# A minibinder against the 8-oxo-dGTP diphosphatase of Desulfonatronovibrio

The surface that this binder covers comprises the target's C-terminal helix, several neighbouring β-strands and a short polar loop. It offers aliphatic and aromatic side chains for burial, together with charged residues and backbone groups available for hydrogen bonding. The target is the 8-oxo-dGTP diphosphatase of Desulfonatronovibrio, and the binder is an 81-residue miniprotein that faces it with its second and third helices.

Target sequence: MEWIKVAAGIVVKESLVLIVKRPPGKTLAGFWEFPGGKAEPGESVENALKRELQEEISIKPVDFWLWTSIKKSYDHINAHVHFFIVNSFEGQVHSREKQELIWIHPADINEKDFLPADREILKKVVHIL

Starting binder sequence: NDEDVDSEEEEEIAAEVERKIREKEEQAKSADLEGLRKILREAFRLANYVQESPLTKGVREYYFKRLRPLIQLLVRKILAQ

All structures here are computed, and every gain or loss in binding is a prediction, not a measurement. Each candidate is made from the incumbent, the best design so far, and compared with it. Substitutions always belong to the binder.

## 1. L33N/F64V

Binder L33, in helix 2, rests against target H127, while binder F64, in helix 3, covers target V62, D63 and S88. With both replaced, the modelled interface deteriorates sharply, and no reliable binding mode emerges. Each substitution removes nonpolar surface, but their effects cannot be separated here.

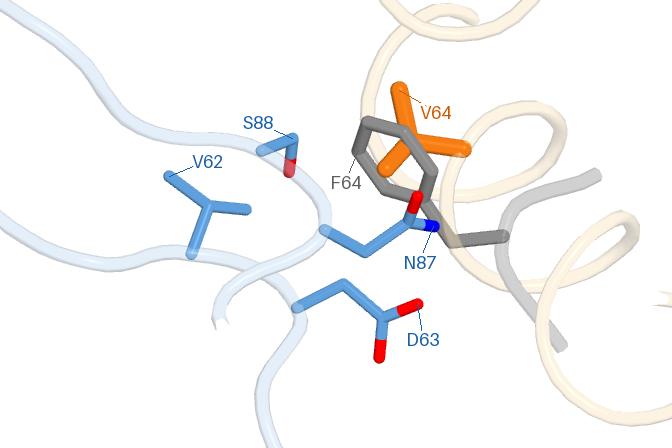
F64V beside target V62, D63, N87 and S88, with the old side chain in gray, the new one in orange and target residues in blue. Here and below, any dashes link polar atoms that lie close in one sampled model; some don't hold up in repeat predictions, and the text doesn't count them.

## 2. I71T

Binder I71, in helix 3, lies against the indole of target W65. Threonine brings a large deterioration in the modelled interface. It only grazes target W65 and N87, probably because a smaller, hydroxyl-bearing side chain fills this space poorly.

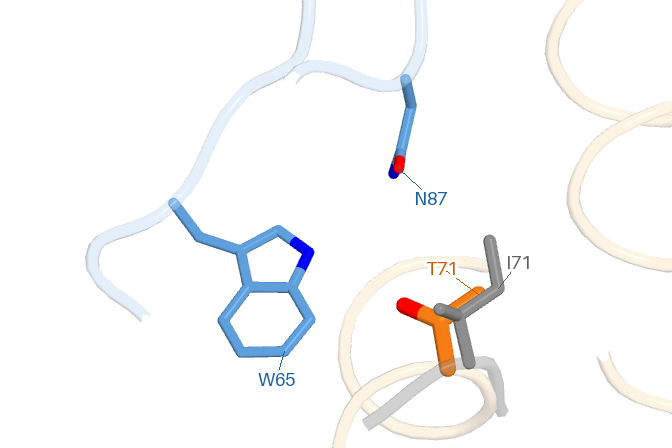
I71T with target W65 and N87.

## 3. F44S

From helix 2, binder F44 reaches target V12, I85, N87 and L129. When serine takes its place, the modelled interface deteriorates severely and the binder's position becomes uncertain. Losing the ring presumably leaves a largely hydrophobic pocket empty.

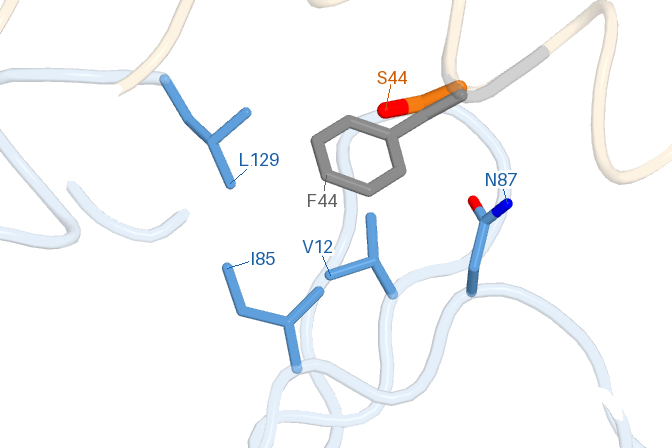
F44S, laid onto the earlier pose, with target V12, I85, N87 and L129.

## 4. L40M/R68H

Binder L40, in helix 2, meets target I128 and L129. Binder R68, in helix 3, forms a salt bridge with target D63, hydrogen-bonds to the backbone of target F64 and leans on W65. The modelled interface deteriorates greatly. The binder docks differently, with M40 brushing target W65 and N87, and H68 touching I128 and bonding to its backbone. Either substitution could have dislodged it.

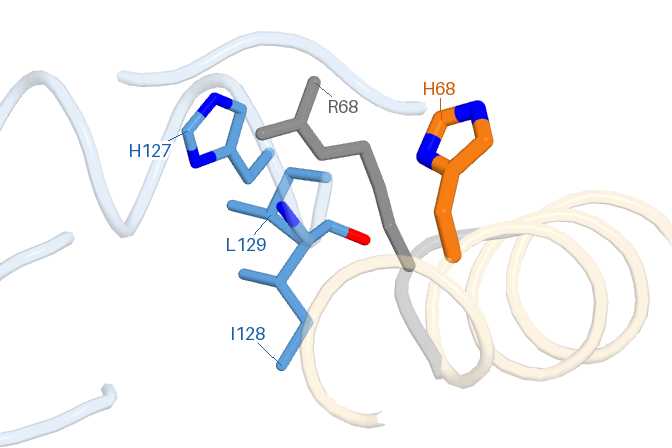
R68H near target H127, I128 and L129, with the old binder laid onto the new pose.

## 5. L40G/L79N

This candidate replaces binder L40, the partner of target I128 and L129, and binder L79, which meets K124 and I128 from helix 3. The modelled interface deteriorates heavily, leaving no dependable pose. Both substitutions withdraw hydrophobic cover from target I128, and glycine may also loosen helix 2.

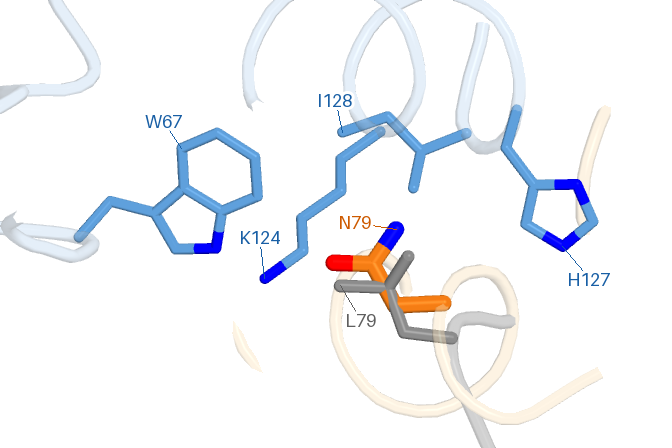
L79N, laid onto the earlier pose, with target W67, K124, H127 and I128.

## 6. R45N/I71V

Binder R45, in helix 2, hydrogen-bonds to target S15, and binder I71 adjoins target W65. Shortening both makes the modelled interface deteriorate. In a changed pose, N45 skims target W67 and V71 meets I128. Reduced reach at either position might explain the shift.

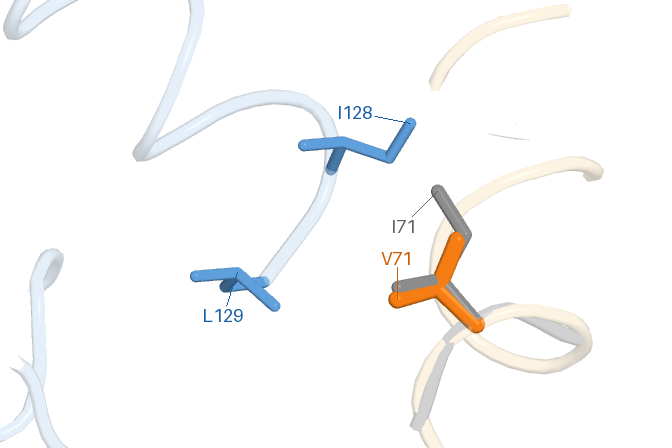
I71V near target I128 and L129, with the old binder laid onto the new pose.

## 7. F44Y

Tyrosine adds a hydroxyl to binder F44, the ring enclosed by target V12, I85, N87 and L129. The modelled interface deteriorates drastically, and the complex cannot be placed with confidence. Taken with the serine result, this suggests that the pocket needs filling but has no room or partner for a hydroxyl.

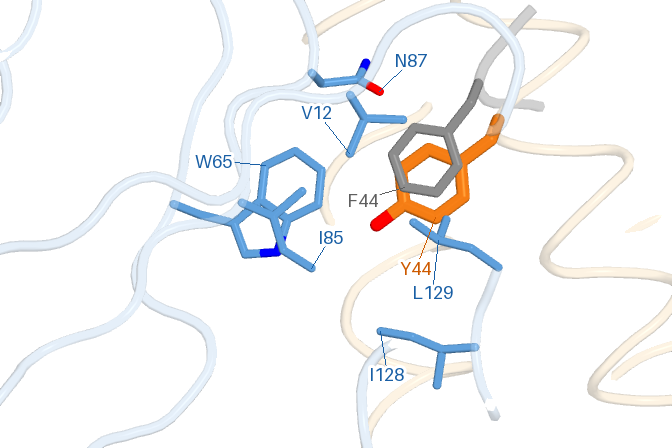
F44Y with target V12, W65, I85, N87, I128 and L129.

## 8. I78V

Near the end of helix 3, binder I78 touches target H127 and I128 and makes a backbone hydrogen bond to H127. Valine leaves the modelled interface essentially unchanged. It keeps both neighbours, although the hydrogen bond disappears, as does the packing of binder R41 with target S15 and binder F44 with target N87. A smaller branched side chain apparently suffices, but the incumbent stands.

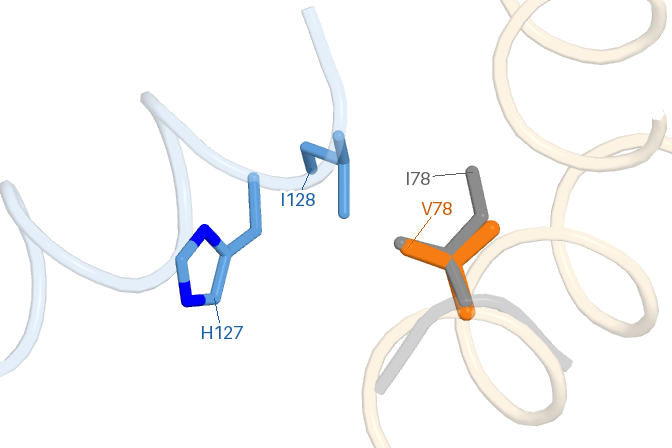
I78V with target H127 and I128.

## 9. L40V/L79S

Binder L40 and L79, which flank target I128 and also reach L129 and K124 respectively, become valine and serine. A large deterioration of the modelled interface follows, without a credible docking arrangement. As in candidate 5, less side chain is available to cover the target's terminal helix, though neither position is tested alone.

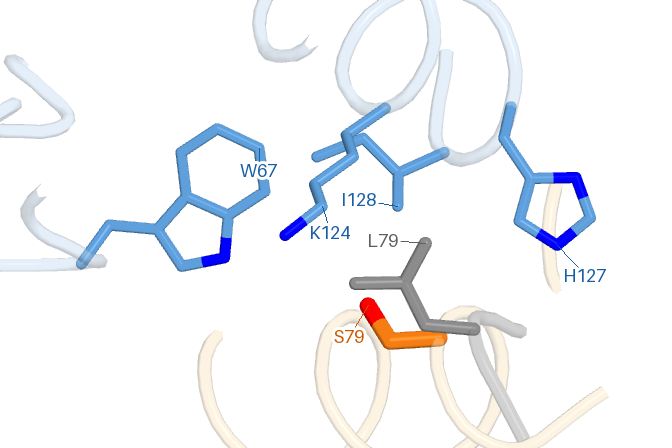
L79S with target W67, K124, H127 and I128.

## 10. R68Y/V75W

Aromatic residues replace binder R68, the salt-bridge partner of target D63, and binder V75, which sits in helix 3 against target W67 and I128. The modelled interface deteriorates steeply, and the pose is unresolved. Tyrosine forfeits the charge and tryptophan may overfill the valine's space, so either could be responsible.

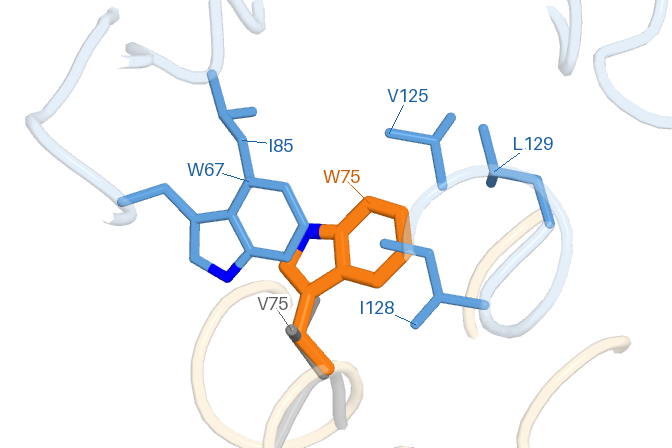
V75W, laid onto the earlier pose, with target W67, I85, V125, I128 and L129.

## 11. I78F

Phenylalanine is introduced at binder I78, beside target H127 and I128. Here the modelled interface deteriorates greatly, and no trustworthy complex forms. Since valine is tolerated, the likely difficulty is the ring's bulk or shape.

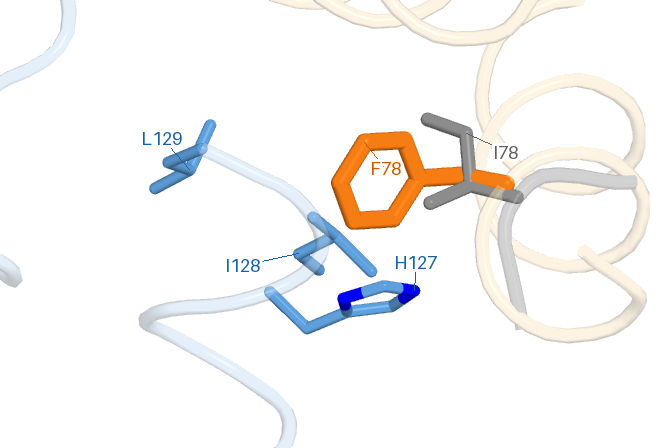
I78F, laid onto the earlier pose, with target H127, I128 and L129.

## 12. R68L

Leucine alone replaces binder R68, which engages target D63, W65 and the F64 backbone. The modelled interface deteriorates severely, with no well-defined pose. Leucine offers neither a salt bridge nor a side-chain hydrogen bond. Histidine and tyrosine also lack arginine's dependable charge, so all three variants fit a need for a long cationic group.

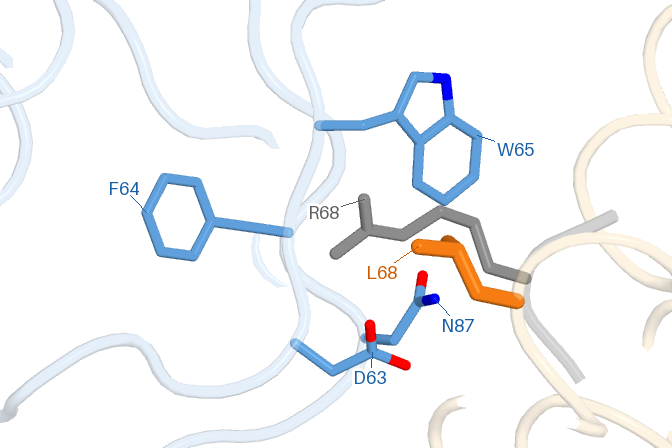
R68L with target D63, F64, W65 and N87.

## 13. Q51N

Binder Q51, in helix 2, touches target S88 and hydrogen-bonds to the F89 backbone. With asparagine, one methylene shorter, the modelled interface improves. N51 retains both interactions, while binder I71, V75 and L79 gain contact with target N87, W65 and W67 respectively. The shorter amide may let helix 3 settle closer. Q51N is carried forward in the new incumbent.

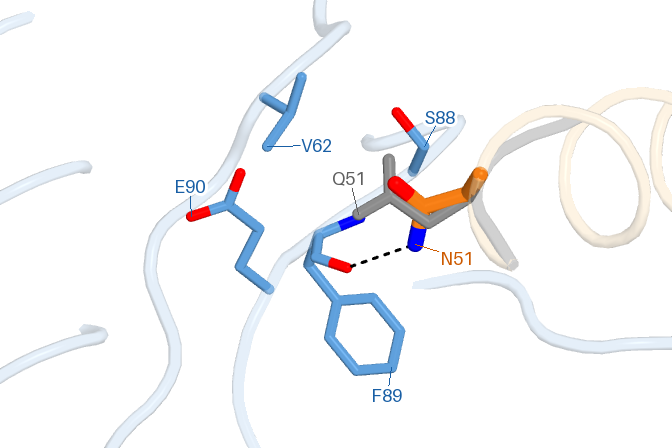
Q51N with target V62, S88, F89 and E90.

## 14. R41Y

Binder R41, in helix 2, lies against target S15 and hydrogen-bonds to the backbone of L129. On substitution with tyrosine, the modelled interface deteriorates sharply and the docking becomes unreliable. L129 ends the target chain, and a flexible cation plausibly suits that terminus better than a rigid, neutral ring.

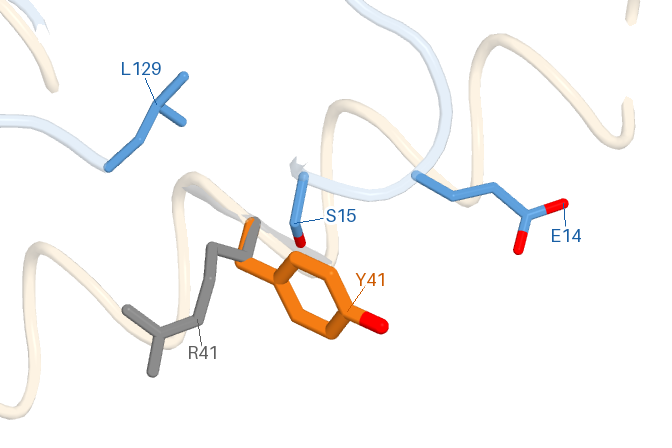
R41Y, laid onto the earlier pose, with target E14, S15 and L129.

## 15. S53A

Binder S53 occupies a loop and has no persistent contact with the target. With alanine, the modelled interface deteriorates. A53 also stays clear of the target, so contacts do not explain the result, although the serine hydroxyl might help to shape the loop.

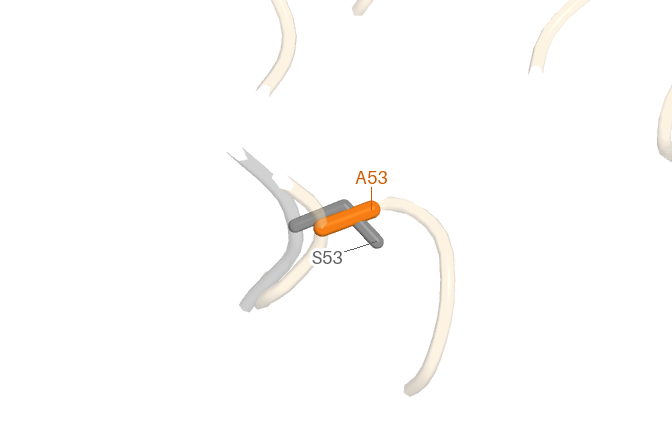
S53A, with no target residue close enough to be drawn.

## 16. N48R

In the incumbent, binder N48 of helix 2 only skirts target V12, K13, E14 and N87. Arginine leaves the modelled interface about level. R48 lies along target K13, where like charges may offset any benefit from packing, and the substitution is not retained.

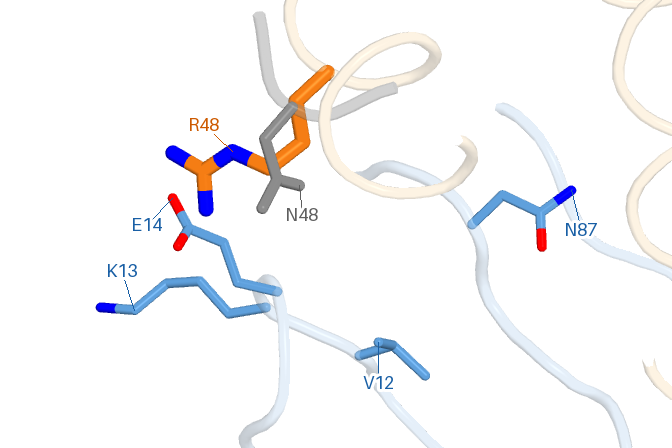
N48R with target V12, K13, E14 and N87.

## 17. L33Q

Glutamine replaces binder L33, the neighbour of target H127. The modelled interface deteriorates markedly, and no convincing pose remains. Both amides tried here accompany large losses, which suggests that leucine supplies necessary nonpolar cover for the histidine or supports the binder's own fold.

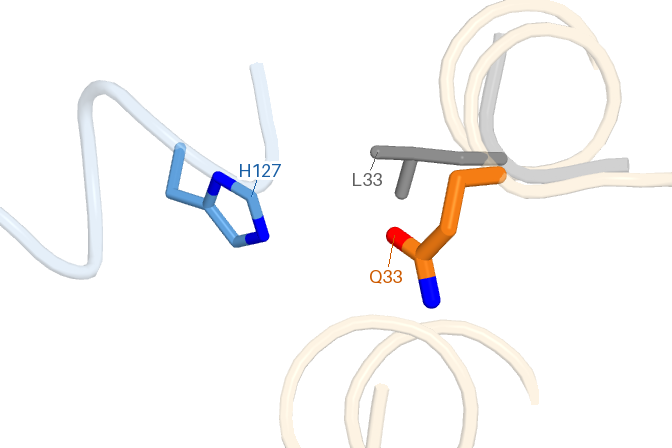
L33Q with target H127.

## 18. N48Q/F64V

This candidate lengthens binder N48, loosely placed near target V12, K13, E14 and N87, and shortens binder F64, which spans target V62, D63 and S88. The modelled interface improves. Q48 meets target S88 and F89 and hydrogen-bonds to the F89 backbone, V64 keeps contact with D63, and binder R37 gains a bond to the target V126 backbone.

The longer amide may help by reaching the strand, but neither substitution is isolated. Valine is evidently acceptable in this setting, which points towards L33N as the problem in candidate 1. Both N48Q and F64V enter the incumbent.

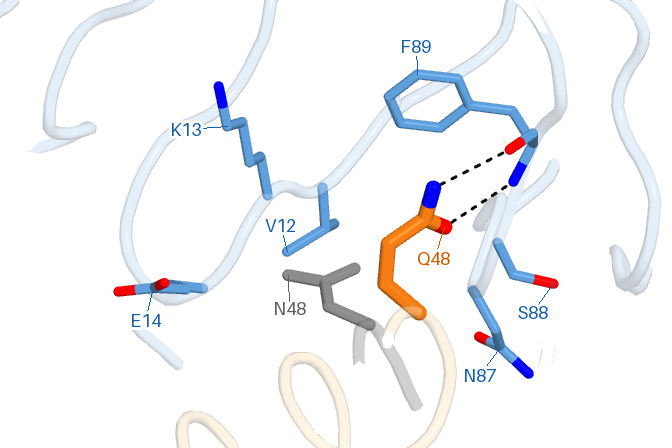
N48Q with target V12, K13, E14, N87, S88 and F89.

## 19. I71T

Threonine is tried again at binder I71, which now rests against target N87. The modelled interface deteriorates by a wide margin. T71 hydrogen-bonds to N87, but binder R37 loses its bond to target V126, and binder Q48 and R68 lose their packing with target F89 and D63. The new bond seems a poor exchange for isoleucine's nonpolar bulk.

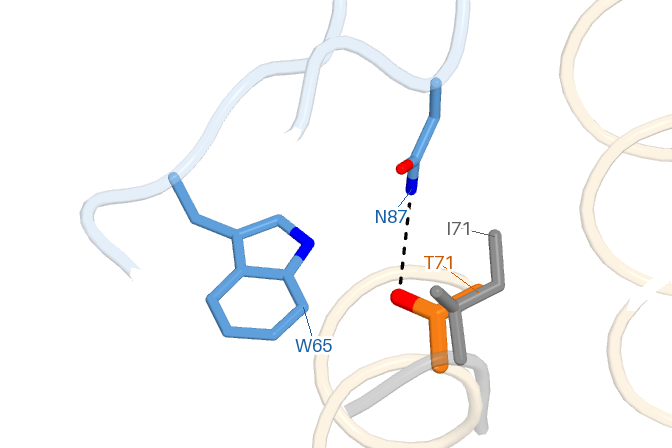
I71T with target W65 and N87.

## The resulting design and the target's preferences

The best design is candidate 18, carrying N48Q/Q51N/F64V. Its interface is confidently predicted and, in the model, greatly improved over the start.

Final binder sequence: NDEDVDSEEEEEIAAEVERKIREKEEQAKSADLEGLRKILREAFRLAQYVNESPLTKGVREYYVKRLRPLIQLLVRKILAQ

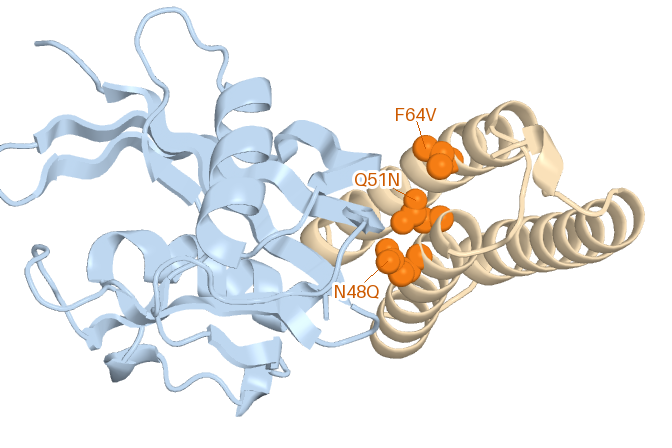
The final complex, with the target in pale blue, the binder in pale orange and side chains that differ from the start as orange spheres.

The predictions favor a closely fitted hydrophobic centre. Binder position 44 needs phenylalanine among target V12, I85, N87 and L129, and position 71 prefers isoleucine beside N87. Against the target's terminal helix, they favor leucine at binder position 33 and isoleucine or valine at 78. Binder L40, V75 and L79 are also worth keeping around target I128, although the evidence comes only from paired substitutions.

Around this centre, the predictions favor polar side chains of suitable reach: binder R41 at the target's C-terminus, binder R68 at target D63, and binder N51 at the target F89 backbone, joined there by Q48 in combination with V64. Binder S53 is best retained despite lying away from the target. The changes to avoid are polar groups at binder positions 33, 44 and 71, an aromatic ring at 78, and loss of the arginine at 41 or 68.